The target was a bacterial acyltransferase, or possibly one domain of it. The site was a patch of helices and loops, rich in charged side chains with a few hydrophobic ones among them.

Target sequence: MVEGILRHVRYRLWAMQQYPDPELLYARGGIGDVVRHLAECNSAERTKEILMRFGARIDPEALPIGPRLSLHEVQDDFRNLSVGRSAHVGREVFLDLSDEIVVEDSVTIGMRSILLTHLNLGEGYPDKPLARIFRASTAPIVLRRGCSLGAGVIVLKGVSIGEDSVIGAGVVVSRSVPPRTVVNSTQARPDVRIADRWFERASGRK

Starting nanobody: EVQLVESGGGLVQAGGSLRLSCVASGITLSPYGAAWYRQPPGNERDWVATINYVKIQYADSVKGRFTVSRDNAKNTLYLQMNSLEPEDTATYYCWDLDAKIWGQGTLVTVSS

Computed backbone of the complex, before any changes:
């Protein structure tokens, strides 16, 4: 029946728009178009497949990766990313691939965490004197077997997080962490209270 | 119905060579995303080499000694292993991104 054929064609056209062939993306706009697609991709399985197809060393038995990964400073392929067996990279994680990011077996990276492998305070832009003092640099990140990062963790360049360590949500990790260590998040504390006199003057209330 | 079958393993002396084959049936091997892994006795599986869209990648421990190739007419992935060392002793597996399955493995033993 013609209606069944037309419905199938319409579905396939919709699917092609949602799941473009990543090799065609690469042919048209290089790795940059693949990176853009991964940022908009809602499938962890497709994310893993695309990463593997374009050079990331992802163990076939890795847990879901992404989706909606942000990948920055990618040159020609994803060679700077490796993900081990039973490792999980949460949704909306940001991976700076200026240098290697090594995610060993059984690691968990909580959603929206940020892994930064470079520092650049504005080299090449005008009026950036700090860039002349603090030169741009890269260094790898290594997440050792079994460590766990909570949601929204920021890992700075050159950090190694030891085996089976736990990083609390929202922590900024600026120095390497030994094995089997818990790094807790820091609770916020008040710095300044609004003086009663200022509030009364501004609001007319006590 | 879909299978990957490795062959070509055996006993070889250090410094020797072997060529492993991985034949796919029931599916065409992915042109990009085919890989070799190995599992040394008593150890976990290690990555060896991958054909990806951009290039062929090798583990540092085998770079310069191992070469991946494929024969599309035979639906076969190859691993040419030269200058074998005792540390290369392992069961070798192929894996294909489109099939998403492992082969049954072929044992390579390198003696001193």
């Amino acid at each position: 029946m013609v209606e069944g054929i037309l419905r199938h064609v319409r579905y396939r056209l919709w699917a092609m728009q949602q799941y473009p062939d990543p090799e065609l993306l690469y042919a048209r706009g290089g790795i940059g178009d693949v990176v853009r697609h991964l940022a908009e991709c809602n499938s962890a399985e497709r994310t893993k497949e695309i990463l593997m197809r374009f050079g990331a060393r992802i163990d076939p038995e890795a847990l879901p990766i992404g989706p909606r990964l942000s990948l920055h400073e990618v040159q020609d392929d994803f060679r700077n990313l490796s993900v081990g067996r039973s490792a999980h990279v949460g949704r909306e994680v940001f991976l700076d691939l200026s240098d290697e990011i090594v995610v060993e077996d059984s690691v968990t990276i909580g959603m929206r965490s940020i892994l930064l492998t470079h520092l650049n305070l504005g080299e090449g832009y005008p009026d950036k004197p700090l860039a002349r003092i603090f030169r741009a640099s890269t260094a790898p990140i290594v997440l050792r077997r079994g460590c766990s990062l909570g949601a929204g963790v920021i890992v700075l360049k050159g950090v190694s997080i030891g085996e089976d360590s736990v990083i609390g949500a929202g922590v900024v990790v600026s120095r390497s962490v030994p094995p089997r260590t818990v790094v807790n998040s820091t609770q916020a504390r008040p710095d300044v209270r609004i003086a009663d006199r200022w509030f009364e003057r501004a609001s007319g209330r006590k | 119905e879909v299978q990957l079958v490795e062959s070509g393993g055996g006993l070889v002396q250090a410094g020797g060579s072997l060529r492993l084959s991985c034949v796919a049936s029931g599916i065409t091997l992915s042109p990009y995303g085919a890989a070799w892994y190995r599992q040394p006795p008593g150890n976990e599986r290690d990555w060896v080499a991958t054909i990806n869209y951009v290039k062929i990648q090798y583990a540092d421990s085998v770079k310069g000694r191992f070469t991946v190739s494929r024969d599309n007419a035979k639906n076969t992935l190859y691993l040419q292993m030269n200058s074998l060392e005792p540390e290369d002793t392992a069961t070798y597996y192929c894996w294909d991104l489109d099939a998403k399955i492992w082969g049954q493995g072929t044992l390579v033993t390198v003696s001193s």

All structures were computed, and every ranking here reflects a prediction about the interface, with no affinity measured. Numbering runs sequentially along each chain, without an antibody scheme.

At the start, the nanobody's CDR2 lay against target Glu23, Tyr26 and the stretch from Arg53 to Gly55, while CDR3 met target Glu49, Met52 and Arg53. Framework residues reached target Arg57, Pro60 and several neighboring charges. Each step put a set of substitutions into the incumbent, the best design up to that point.

Step 1, Y53L/V54K, ranked far lower than the starting design. In CDR2, binder Tyr53 had rested on target Glu23, Tyr26, Arg53 and Phe54, with binder Val54 against target Tyr26 and Asp77. The variant could not be docked with confidence, so there were no new contacts to interpret. Putting a charge beside the target's aromatic rings may have been costly.

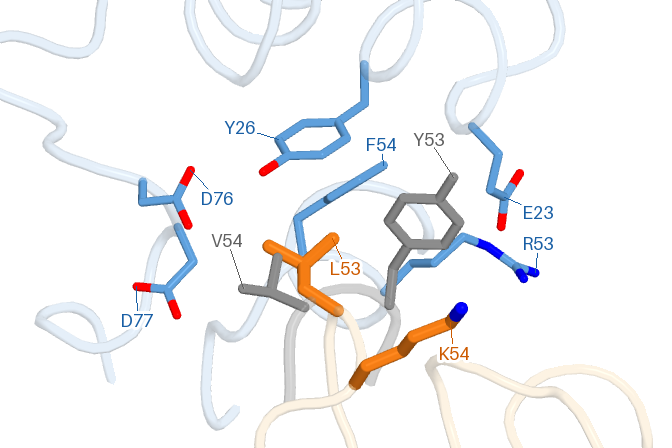
Y53L/V54K near target Glu23, Tyr26, Arg53 and Phe54, with old side chains in gray, new ones in orange and target residues in blue. Throughout, dashed lines are the polar contacts of just the one model drawn; the text follows the consensus of the predictions, so the two can differ.

Step 2 tried Y53W/V54I, which ranked lower. The tryptophan still touched target Glu23, Tyr26 and Phe54, but no longer made the main-chain-to-main-chain hydrogen bond with target Arg53. The isoleucine reached target Phe54 instead of Tyr26 and Asp77. Two larger neighbors may have nudged the loop out of place.

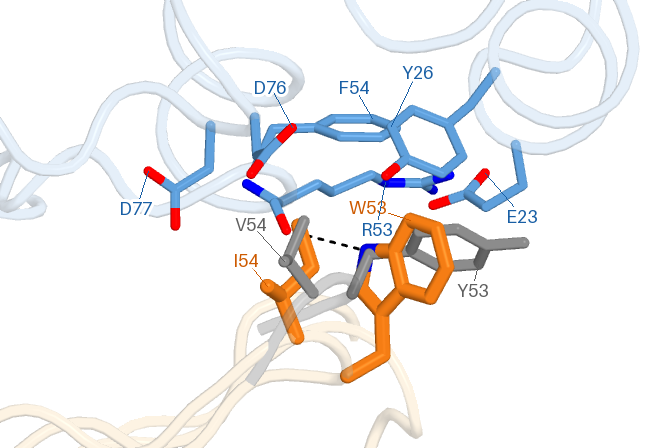
Y53W/V54I with target Glu23, Tyr26, Arg53, Phe54 and Asp77.

N52T/Y53P/K55V, in step 3, also ranked lower. Binder Thr52 hydrogen-bonded to the backbone of target Arg53, but the proline only grazed target Glu23, and binder Val55 made little contact. Proline has no backbone NH to donate, which could explain why the main-chain bond at that position vanished. Binder Asp98 also lost its salt bridge to target Arg53.

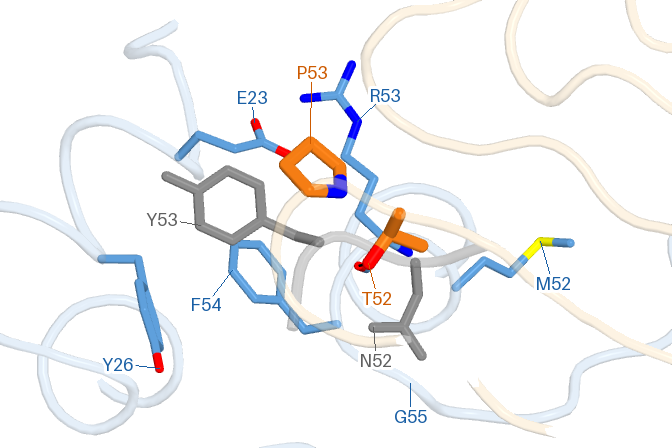
N52T and Y53P beside target Glu23, Tyr26 and Met52 through Gly55.

Step 4 made Y32S/L97I/D98N and ranked about level, leaving the incumbent in place. In CDR1, Ser32 replaced the tyrosine's contacts with hydrogen bonds to target Glu23 and Arg53. In CDR3, Ile97 kept the leucine's partners, and Asn98 turned the salt bridge with target Arg53 into a neutral hydrogen bond. These looked like roughly even trades, though gains and losses could have cancelled.

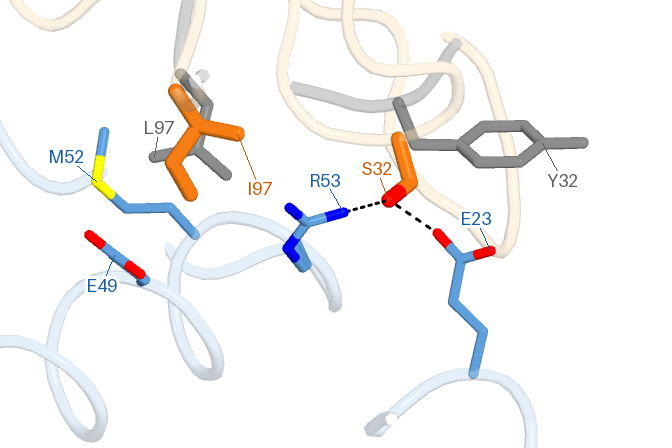
Y32S and L97I with target Glu23, Glu49, Met52 and Arg53.

With Y32G/G33Y/Y53F, step 5 ranked higher and became the incumbent. Glycine gave up most of the contact at binder position 32, but the new Tyr33 settled on target Met52, where the old glycine had made no lasting contact. Binder Phe53 retained the tyrosine's partners and backbone bond. An aromatic ring against methionine is a common favorable pairing and plausibly helped, although it was not tested alone.

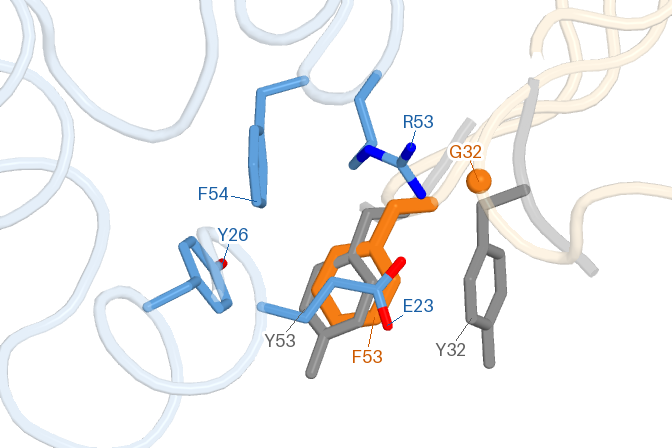
Y32G and Y53F against target Glu23, Tyr26, Arg53 and Phe54.

Y33I/K55E ranked far lower in step 6, and no reliable complex emerged. It removed the ring from target Met52 and reversed the charge of binder Lys55, which in this incumbent formed a salt bridge with target Asp77. Glutamate might have suited the nearby target Arg79, but could equally have been repelled by the aspartate.

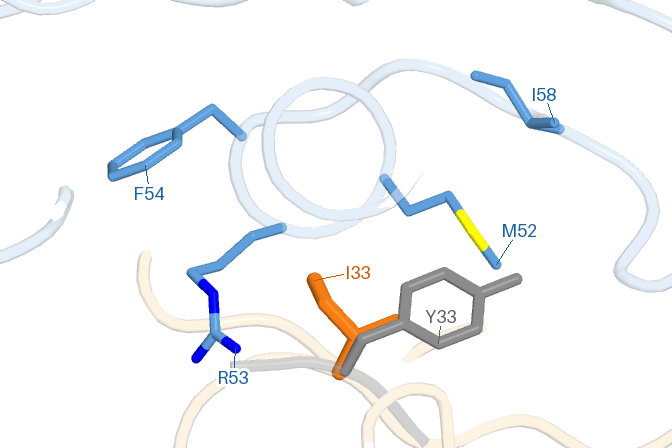
Y33I overlaid on the earlier design's pose, near target Met52, Arg53, Phe54 and Ile58.

Step 7, F53P/K55L, ranked far lower as well. The substitutions removed the phenylalanine from the cluster around target Tyr26 and the lysine from target Asp77, and the placement became too uncertain to read. Proline's constraint on the CDR2 backbone was again a suspect.

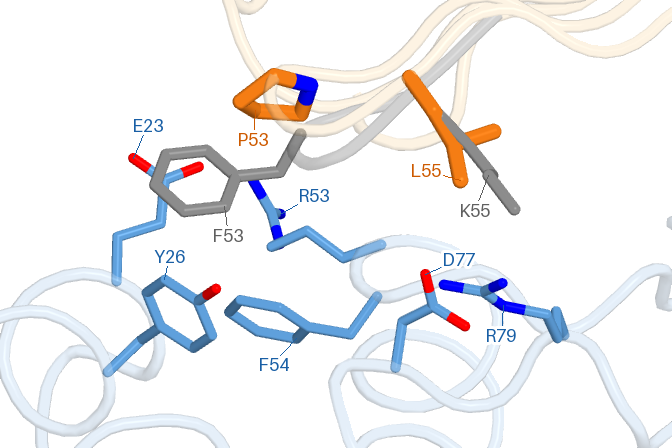
F53P/K55L superimposed on the earlier pose, with target Glu23, Tyr26, Arg53, Phe54, Asp77 and Arg79.

In step 8, G32Y/K55L ranked higher, and both substitutions were carried forward. The restored binder Tyr32 lay against target Glu23 and Arg53. Binder Leu55 gave up the salt bridge to target Asp77, but rested on target Arg79, whose positive charge the lysine had faced. Arginine offers a hydrocarbon stem for such packing. Since leucine was tolerated here, the proline looked the likelier problem in step 7.

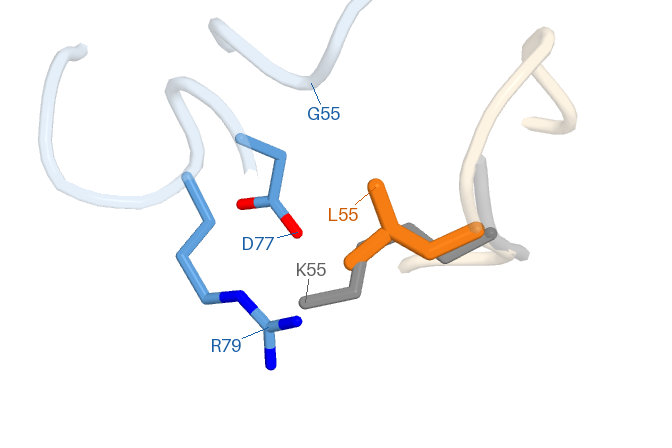
K55L beside target Gly55, Asp77 and Arg79.

Step 9 introduced Y32E/N52L/F53K and ranked far lower. Binder Tyr32 and Asn52 had both touched target Arg53, while binder Phe53 had met the target's aromatic pair. No trustworthy arrangement was predicted for their replacements. Glutamate close to target Glu23, or lysine close to target Arg53, could have introduced repulsion.

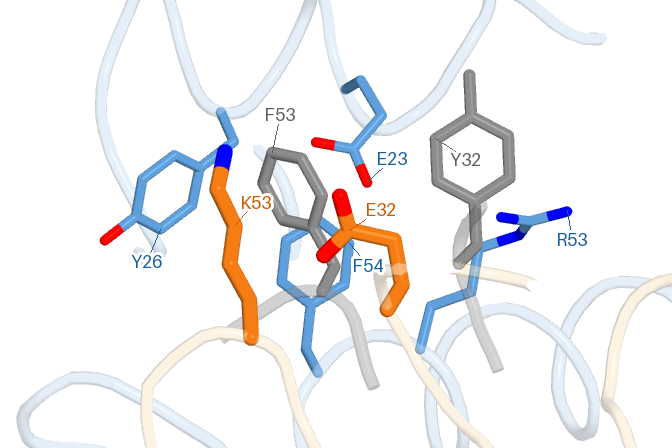
Y32E and F53K with target Glu23, Tyr26, Arg53 and Phe54.

For step 10, Y33E/N52D/L97M, the ranking was again far lower. All three original residues had leaned on target Met52 or Arg53, and the variant's position was left unresolved. Aspartate might in principle have paired with the arginine, but glutamate was a poor chemical substitute for a ring lying on methionine.

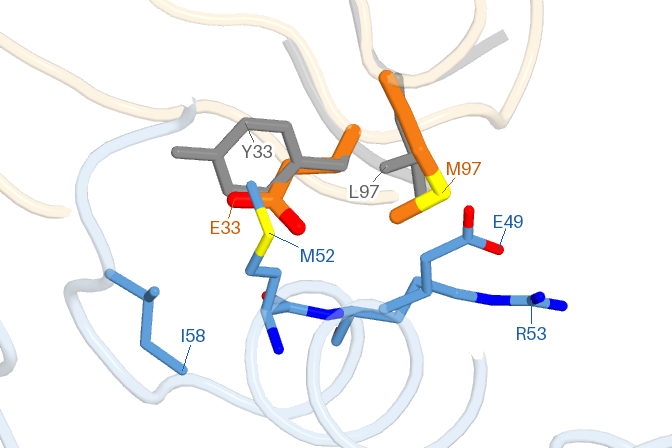
Y33E and L97M laid over the earlier pose, near target Glu49, Met52, Arg53 and Ile58.

Y33P/N52S/V54I ranked far lower in step 11. Binder Pro33 touched target Met52 and Arg53, binder Ser52 only brushed them, and binder Ile54 kept the valine's partners. Binder Tyr32 lost contact with target Glu23, and framework Trp102 lost a hydrogen bond to target Glu61. Proline may have reshaped CDR1, but the contacts did not fully explain so large a drop.

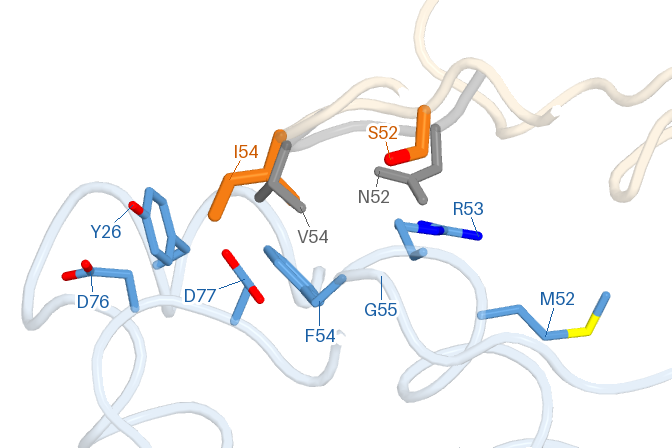
N52S and V54I near target Tyr26, Met52, Arg53, Phe54 and Asp77.

Step 12, N52T/F53P/L55V, ranked lower. Binder Val55 still reached target Arg79, but the threonine slipped off target Arg53 and the proline made no persistent contact. The phenylalanine's packing and its backbone bond both disappeared, consistent with the earlier trouble with proline in CDR2.

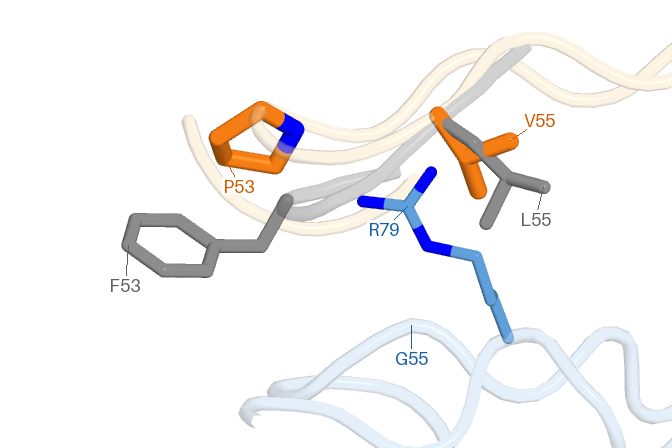
F53P and L55V with target Gly55 and Arg79, the old binder overlaid on the new pose.

N52S/F53S ranked higher in step 13 and took over as the incumbent. Binder Ser52 kept the contact with target Arg53. Binder Ser53 gave up the ring's packing but hydrogen-bonded to target Glu23, preserving the backbone bond to target Arg53. Binder Leu55 also gained contact with target Asp77. A small hydroxyl side chain may have served the glutamate better than a hydrophobic ring, though the two serines could not be credited separately.

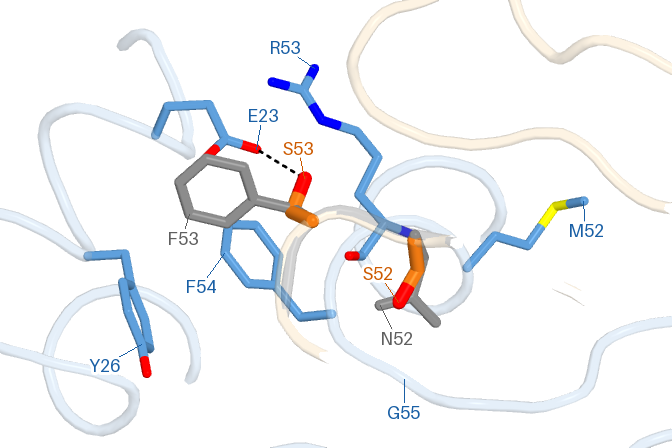
N52S/F53S with target Glu23, Tyr26 and Met52 through Gly55.

Step 14 tested A34T/S53I, which ranked lower. Neither residue at binder position 34 made a stable contact. The isoleucine sat against target Glu23, Arg53 and Phe54 and kept the backbone bond, but could not hydrogen-bond to the glutamate. Framework Glu44 also lost its salt bridge to target Arg145. The added hydrophobic contact apparently did not make up for these losses.

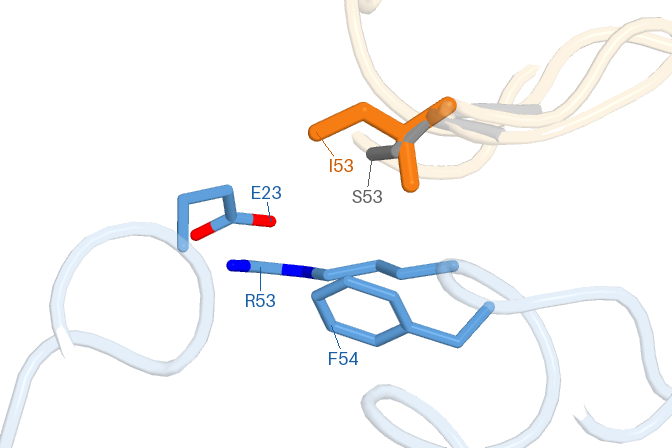
S53I against target Glu23, Arg53 and Phe54.

Y33M/L55D, in step 15, ranked far lower and gave no dependable docking. A flexible chain replaced the ring on target Met52, and an acid replaced the leucine lying on target Asp77 and Arg79. As in step 6, losing binder Tyr33 and placing a negative charge near the aspartate were both possible causes.

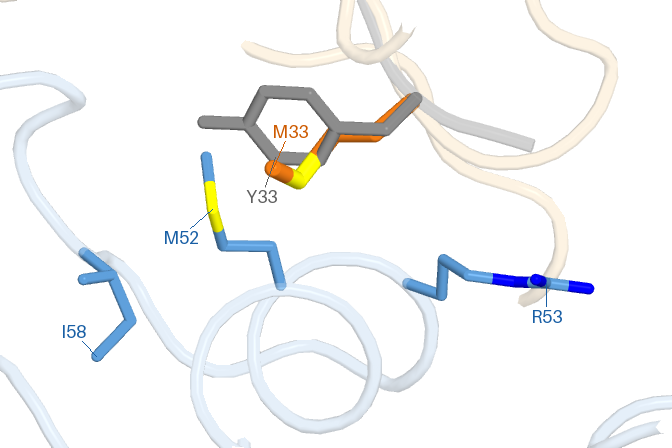
Y33M placed on the earlier design's pose, beside target Met52, Arg53 and Ile58.

In step 16, V54R/L97F ranked far lower. Binder Arg54 still touched target Tyr26 and Phe54 and added a salt bridge to target Glu23. Binder Phe97 traded contact with target Arg53 for Met52. Meanwhile, binder Lys100 lost its salt bridge to target Glu49, and binder Ser52 left target Arg53. The bulkier pair may have disturbed the surrounding fit enough to outweigh the new charge pair.

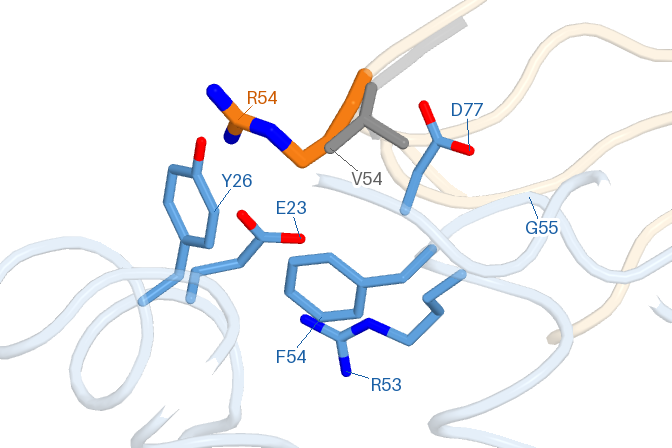
V54R with target Glu23, Tyr26, Arg53, Phe54 and Asp77.

Step 17 combined Y33V/S53A and ranked far lower. The valine touched target Met52 and Arg53, and the alanine kept the backbone bond but had no hydroxyl for target Glu23. Elsewhere in CDR2, Ser52, Val54 and Leu55 lost their respective contacts with target Arg53, Tyr26 and Arg79. This suggested that the backbone bond alone could not keep the loop seated.

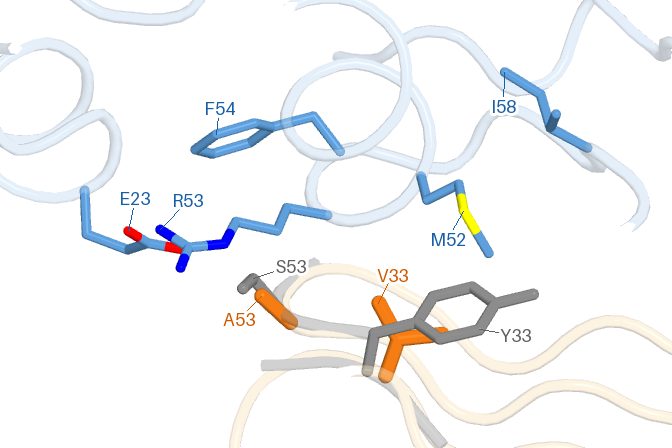
Y33V/S53A near target Glu23, Met52, Arg53 and Phe54.

Y32F/Y33R ranked far lower in step 18, with no credible placement on the target. The first substitution only removed a hydroxyl from the ring lying on target Glu23 and Arg53. The second put a positive charge by target Met52, next to target Arg53, and seemed the more disruptive on chemical grounds.

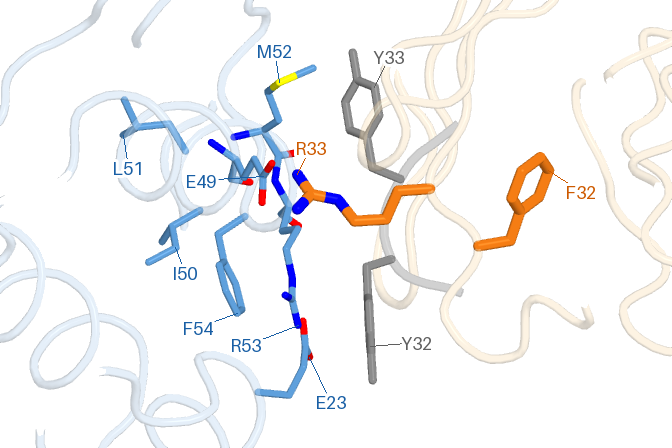
Y32F/Y33R overlaid on the earlier pose, with target Glu23 and Glu49 through Phe54.

The best design overall came from step 13. It carried G33Y/N52S/Y53S/K55L relative to the start, ranked far higher than that design, and had a confidently predicted interface.

Final nanobody: EVQLVESGGGLVQAGGSLRLSCVASGITLSPYYAAWYRQPPGNERDWVATISSVLIQYADSVKGRFTVSRDNAKNTLYLQMNSLEPEDTATYYCWDLDAKIWGQGTLVTVSS

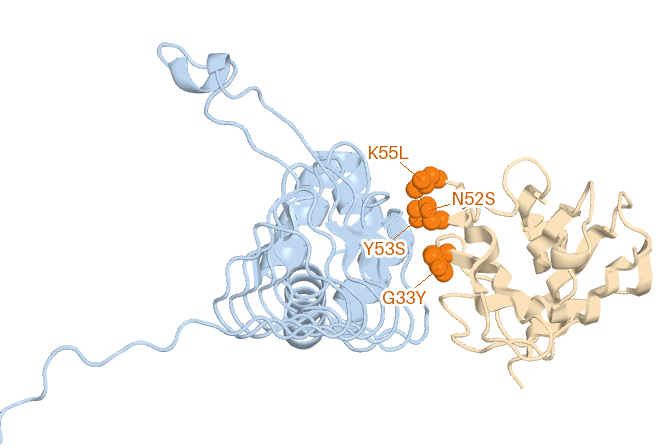
The whole final complex, with the target in pale blue, the binder in pale orange and side chains that differ from the start as orange spheres.

Taken together, the predictions favored a binder that covered target Met52 and Arg53 from CDR1 and met the target's backbone with CDR2. In CDR1, that meant tyrosines at 32 and 33. Position 32 seemed the more forgiving, while every variant that replaced Tyr33 ranked far lower, albeit always with other substitutions. In CDR2, the favored pattern was a small polar residue at 52, serine at 53 bonding to target Glu23 and the Arg53 backbone, compact valine at 54 on target Tyr26 and Phe54, and neutral leucine at 55 across target Asp77 and Arg79. Aromatic Tyr or Phe was also workable at binder position 53.

Supporting these were binder Leu97 and Lys100 at target Glu49, binder Tyr37, Trp95 and Trp102 around target Pro60, and binder Glu44 paired with target Arg85 and Arg145. Of those, only position 97 was varied. With the caveat that substitutions always came in groups, the predictions argued against proline at binder positions 33 or 53, larger or positively charged side chains at 54, and acids at 55. Despite the target's many charges, they favored neutral packing and well-placed hydrogen bonds over adding charged residues to CDR1 and CDR2.